# Minibinder contacts on an aminoglycoside phosphotransferase domain-containing protein

A tryptophan, set in a loop beside an aspartate, marked the binding site on this aminoglycoside phosphotransferase domain-containing protein from Herpotrichiellaceae. The starting binder had 71 residues, with a long N-terminal loop and two helices. All structures and effects described here were computed, and no binding was measured.

Target sequence: MCRTTQAKKIITSLKAIPLRPQYHMENSPKFGLRRPLDGLTYKFHLEGGDAKESVYVRSDSAVKMIFDRDFGWSIWDDPDLSASRTLLGRVWDVPVINQGDRPPEGVWVSRKADKSYVYILEYLE

Starting binder: QSEDEGLGGEKPIPDNPNKSIETRIKMAEDFLKFIEEQIKEAEKEGYPPEPYGPFLDAQKDTKEYLKELNQ

Predicted structure:
Amino acid sequence: MCRTTQAKKIITSLKAIPLRPQYHMENSPKFGLRRPLDGLTYKFHLEGGDAKESVYVRSDSAVKMIFDRDFGWSIWDDPDLSASRTLLGRVWDVPVINQGDRPPEGVWVSRKADKSYVYILEYLE
Amino acid sequence: QSEDEGLGGEKPIPDNPNKSIETRIKMAEDFLKFIEEQIKEAEKEGYPPEPYGPFLDAQKDTKEYLKELNQ
């Protein structure tokens, strides 16, 4: 009865909708890191905070961009911040002392294991 | 496959897999030119090689990629 026709359609429709993380979609991405080699772009949105206390997060993962005392604006895996975290990338040509209240536009470099990657940070707003 | 994981633990979906060989060559050539400009500027500024190692790696990898695309 309900399993054969109407209940299946209703259940399928509801399950197709609830998985969308609407909270993240309401917070538009602030910037992207675009890999010029092939156009791959990672987008980041503001999770919270202000100025150098801001935390940006990649829209589709837990990778975060924060201002670190030693590295400046830099990208980290998210080990819950209560555990050892791994530096994934940082801006290439802007010394920490010259960095402001937001991630600098320009060339960013990332290294993971024995591979290096080059990106361009561009603001989307 | 691991080179697709540059900014995280998740593999990115490759950019358009239907890009023509001509388009891939052009993008790689443009990227190589950009990388070589960064290397030249770093050398002009007197940097030793270690600080711009990622650009040297990218240069080598992109040249190899262009060889494959051009056969």

Each mutant was made from, and compared with, the best design so far. Residues belong to the binder unless marked as the target's.

## The N-terminal loop and the tryptophan patch

The first mutant was E3D+G8Y+F55E. In the N-terminal loop, E3 had no steady contact and G8 grazed target R58, V63, L88 and K112, while F55 in helix 2 packed against target W92, V107, V109 and V118. The mutant was a far poorer predicted binder and was dropped. It could not be placed reliably on the target. Burying a carboxylate in that nonpolar patch was a plausible cause, although G8Y may have contributed.

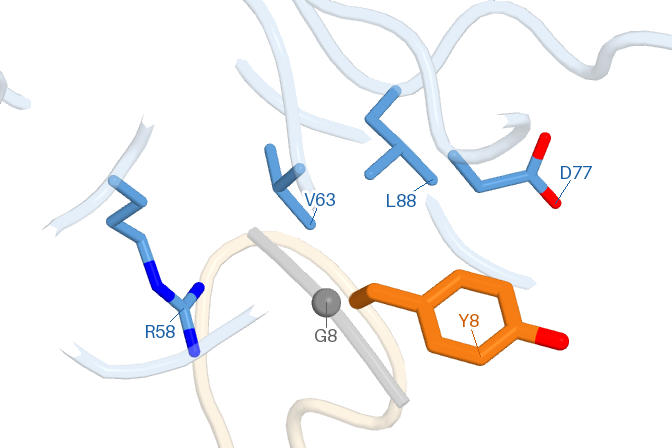
G8Y near target R58, V63, D77 and L88, with the old residue in gray, the new one in orange and target residues in blue. These views use one predicted model apiece and draw its polar contacts as dashes; the text follows the consensus of the predictions, so the two can differ.

E3V+K19H+Y52F changed the free E3, the loop residue K19, which brushed target D38, and Y52 in helix 2, which lay against target W92. Predicted binding was essentially unchanged, and the starting design was retained. V3 and H19 behaved like their predecessors and F52 still met the tryptophan, suggesting that the tyrosine hydroxyl was dispensable.

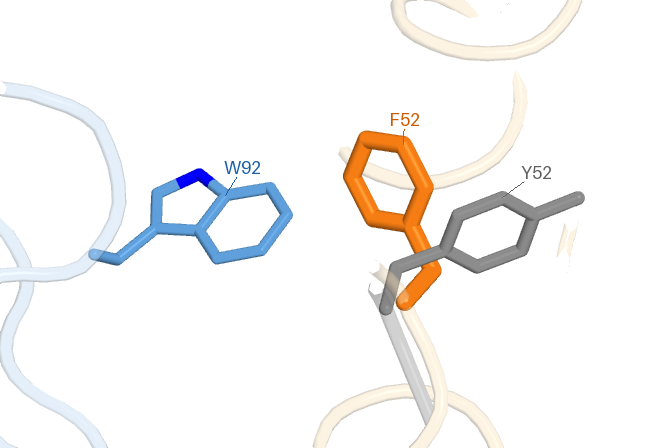
Y52F beside target W92.

K19R altered only the lysine at the edge of target D38. It came out behind in the prediction and was not kept. No reliable pose emerged, which the slight original contact did not explain, particularly as the positive charge was preserved.

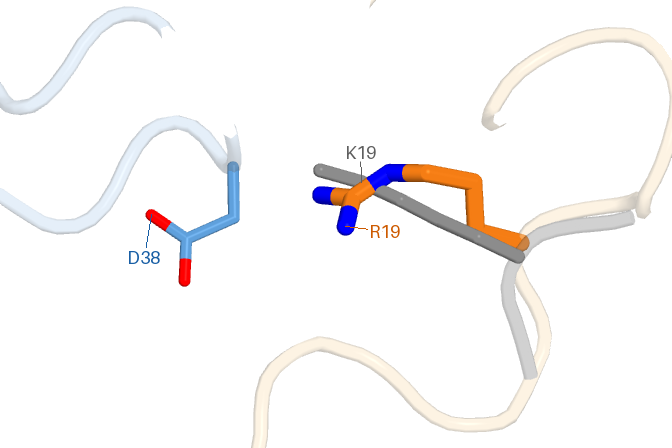
K19R near target D38, with the mutant overlaid on the earlier design's pose.

## Around target W92 and D93

E45K reversed the charge of a helix 1 residue that had no steady partner. It was predicted to improve binding greatly and became the best design so far. K45 formed a salt bridge with target D93, and nearby Y47 now packed against the same aspartate. Placing a positive charge instead of a negative one near D93 probably secured this end of the interface.

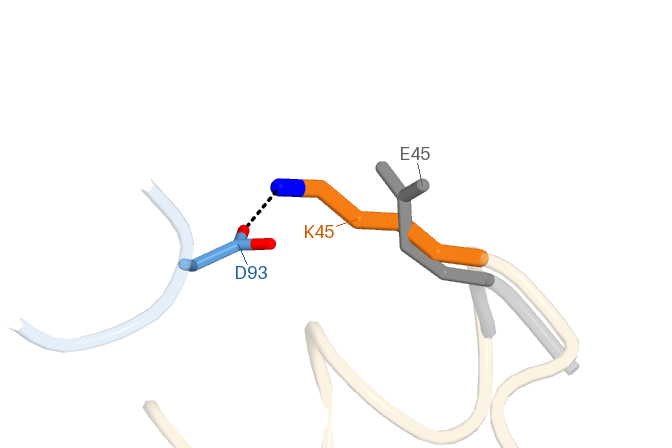
E45K and target D93.

In Y47M+F55I, the loop residue Y47 had rested on target W92 and D93 and hydrogen-bonded to the latter, while F55 had covered target W92 and the three valines. The pair was predicted to impair binding and was discarded. M47 kept the packing without the hydrogen bond, and I55 no longer reached target V107. Either loss could have outweighed new contacts from Q38 to target V107 and from A42 to target W92.

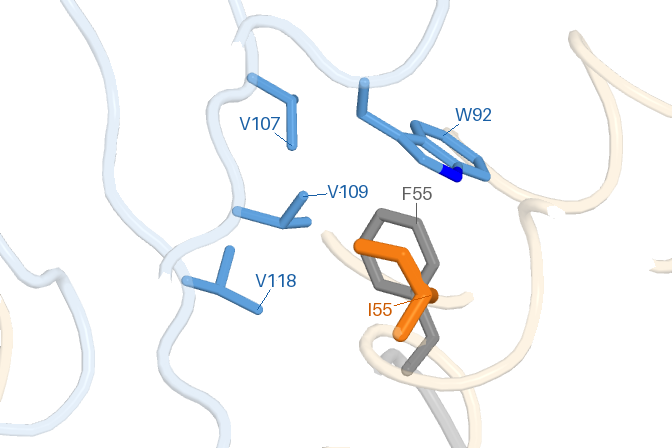
F55I among target W92, V107, V109 and V118.

P12A+P51L replaced two prolines: P12 in the N-terminal loop, which by then only skimmed target R35, and P51 in helix 2, which skimmed target W92. This mutant was a better predicted binder, and both mutations were carried forward. A12 had no steady contact, whereas L51 packed onto the tryptophan. Fuller nonpolar cover of the indole ring was the likelier explanation, but neither mutation was tested alone.

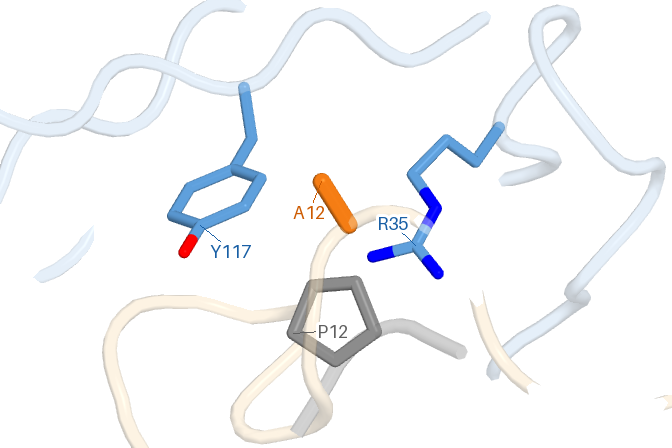
P12A near target R35 and Y117.

Y47Q+Y65Q removed the tyrosine at target W92 and D93 along with a helix 2 tyrosine that lay on target L37. The prediction put it far behind, and it was set aside. With no dependable pose, the cause was uncertain, though glutamine would offer little of a ring's flat packing surface at either position.

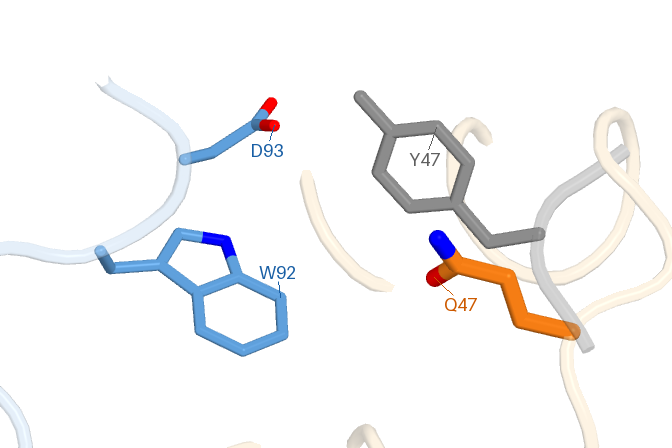
Y47Q beside target W92 and D93.

## The helices and the target's strands

A12E+P54Q changed the uncommitted A12 and the helix 2 residue P54, which sat against target V109. It came out about level in the prediction and was not adopted. E12 found no partner, while Q54 touched target V109, R111 and S116, a wider reach that brought no evident gain.

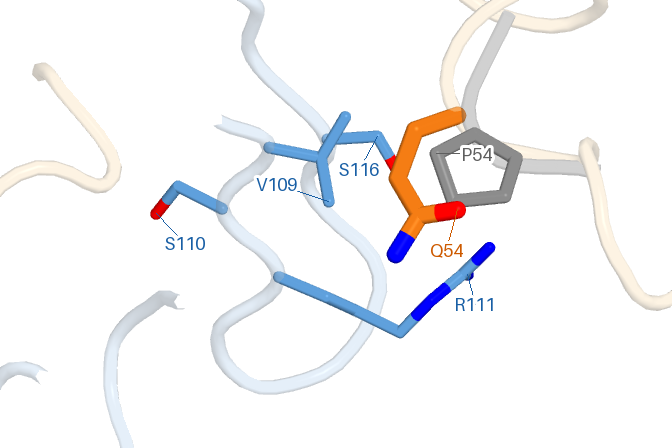
P54Q alongside target V109, S110, R111 and S116.

F31Q replaced a helix 1 phenylalanine that nestled against target P36, L37 and V118. Binding was predicted to be severely impaired, and F31 was retained. The mutant had no well-defined position on the target. A polar amide probably could not stand in for a large ring on this hydrophobic surface.

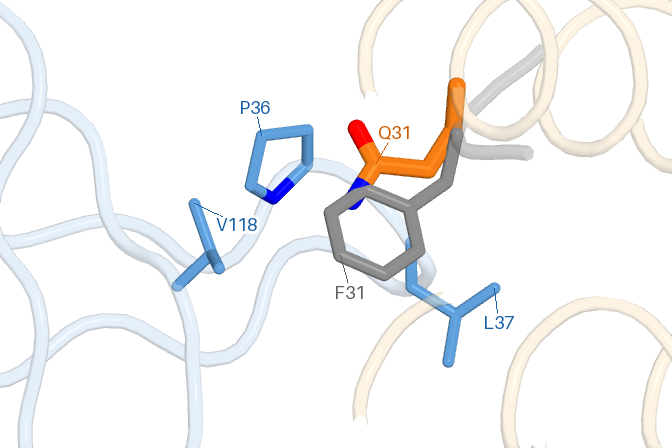
F31Q at target P36, L37 and V118.

E10H+N16D+A58I combined two loop mutations with one in helix 2. E10 had lightly touched target R35, L40, Y42 and Y117, N16 had no steady contact, and A58 just reached target V118. The mutant came out ahead in the prediction and became the best design so far. I58 packed across target S116, Y117 and V118, while H10 only grazed Y117 and D16 stayed free. A12 settled onto target K115 and P14 onto target R35 and L37, although I35, D57 and Y65 lost packing. The larger isoleucine may have filled space over the strand, but its share of the gain was not isolated.

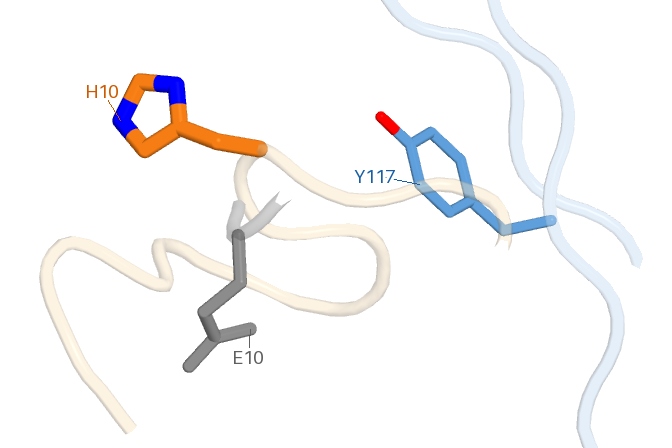
E10H near target Y117, with the old binder overlaid on the new pose.

## The N-terminal loop and the margins of the site

In G6L+L7E+L51W, G6 had brushed target R58 and L51 had packed on target W92. L7 had lain against target L33, I75 and Y119, with a backbone hydrogen bond to Y119. Predicted binding hardly moved, and the mutations were not kept. L6 packed on target Y42 and Y119, E7 formed a salt bridge with target K112 but approached the like charge of target D77, and W51 barely met the tryptophan. Gains and losses may have cancelled, with L6 taking over some of the hydrophobic role of L7.

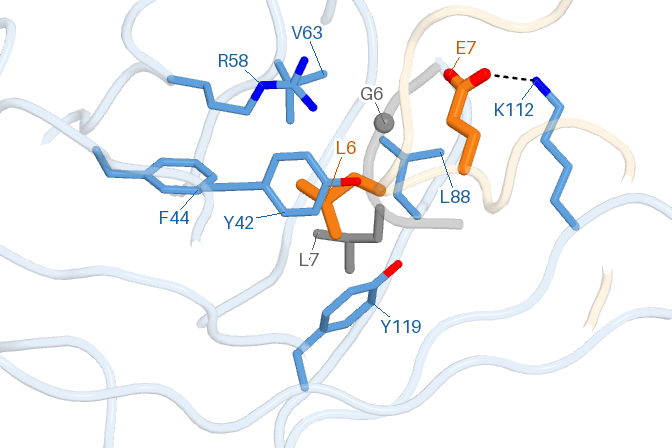
L7E and G6L among target Y42, F44, R58, V63, L88, K112 and Y119, with the old binder overlaid on the new pose.

G6D+F55W changed the same glycine and enlarged F55, then in contact with target W92, V107 and V109. It was a much poorer predicted binder and was rejected. D6 formed a salt bridge with target R35 and hydrogen bonds to target Y42 and Y119, and W55 additionally reached target V118. However, the pose shifted, and A12 and P14 lost their contacts. Accommodating either new side chain may have disturbed the overall fit.

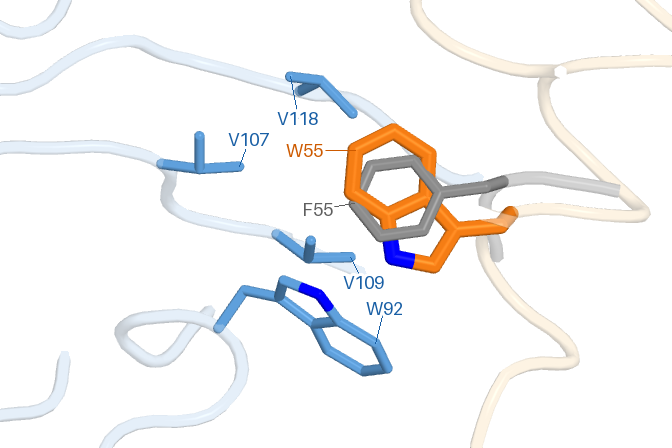
F55W among target W92, V107, V109 and V118.

Q1N+Y47F shortened the terminal residue, which grazed target L40, and removed the hydroxyl of Y47, the hydrogen-bond partner of target D93. The pair was predicted to impair binding and went no further. N1 had no steady contact. F47 kept its packing, but the hydrogen bond disappeared, as did the K45 salt bridge and the Y52 contact with target W92. The hydroxyl therefore seemed to help organize this corner, consistent with the other Y47 mutants, although each carried a second mutation.

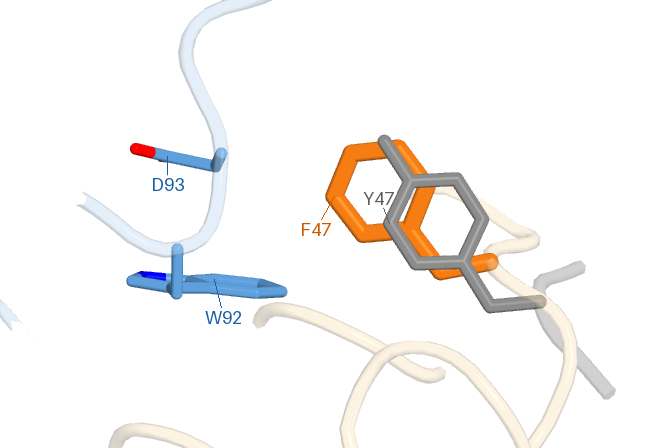
Y47F beside target W92 and D93.

E5Y+I35V involved two marginal contacts, those of the loop residue E5 with target R58 and of I35 in helix 1 with target V118. The mutant was neither a better nor a poorer predicted binder and was not adopted. Y5 skimmed target Y117 and V35 had no steady contact. New backbone hydrogen bonds from G6 to target Y117 and from L7 to target R58 gave no net benefit.

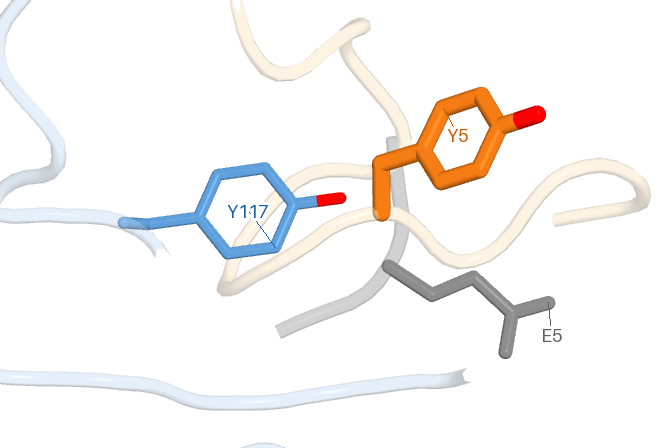
E5Y near target Y117, with the old binder overlaid on the new pose.

In G8Y+Y52V+P54E, G8 had made a backbone hydrogen bond to target Y119, Y52 had packed on target W92, and P54 had only grazed target R111 and S116. The mutant fell behind in the prediction and was dropped. Y8 lost the backbone bond, V52 no longer met the tryptophan, and Y47 lost its hydrogen bond to target D93. These losses probably outweighed new contacts, including a salt bridge from E54 to target R90.

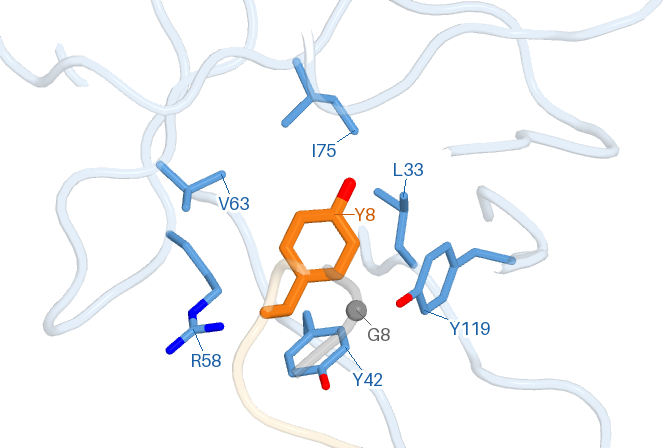
G8Y among target L33, Y42, R58, V63, I75 and Y119, with the old binder overlaid on the new pose.

P54I changed only that proline at the fringe of target R111 and S116. It was a poorer predicted binder and was not kept. I54 packed on target V109 and S116, while L7 lost target L33 and A12 lost target K115. The local contacts did not explain the decline, since Q54 had made similar ones without an apparent penalty.

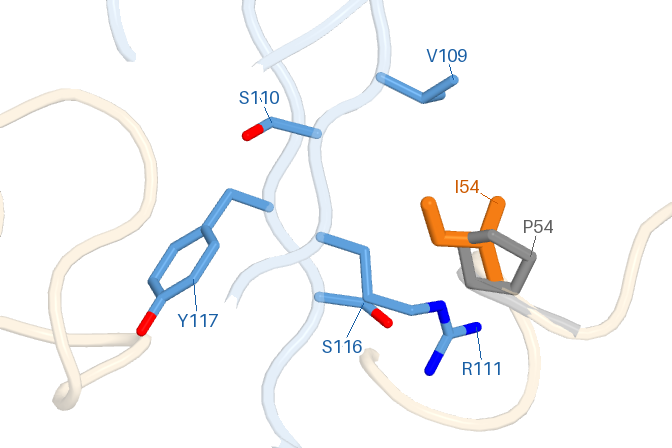
P54I alongside target V109, S110, R111, S116 and Y117.

## The interface as a whole

The best design overall carried E10H+P12A+N16D+E45K+P51L+A58I. It was a far better predicted binder than the start, with a confidently modelled interface.

Final binder: QSEDEGLGGHKAIPDDPNKSIETRIKMAEDFLKFIEEQIKEAEKKGYPPELYGPFLDIQKDTKEYLKELNQ

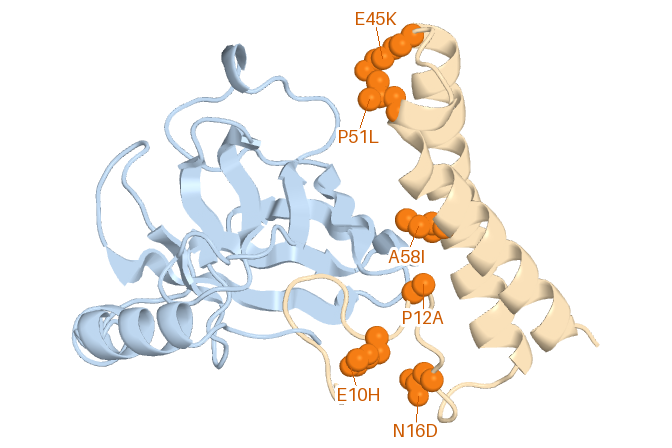
The final complex, with the target in pale blue, the binder in pale orange and side chains that differ from the start as orange spheres.

The predictions most clearly favored a positive charge at position 45, facing target D93, and a large hydrophobic ring at position 31, over target P36, L37 and V118. Evidence from combined mutations also favored tyrosine at 47 for its hydrogen bond to target D93, and leucine at 51 and an aromatic residue at 52 around target W92. It likewise supported phenylalanine at 55 against target W92, V107 and V109, and isoleucine at 58 over target S116 to V118.

In the final model, the backbone of L7, G8 and G9 hydrogen-bonded to target Y117 and Y119, M27 and F34 added packing, and D57 and D61 paired with target R111 and K115. The predictions disfavored K19R, P54I and glutamine at 31, along with mutants that removed the Y47 hydroxyl or replaced G8 or F55. Extra contacts alone did not reliably improve predicted binding, particularly when established ones were lost.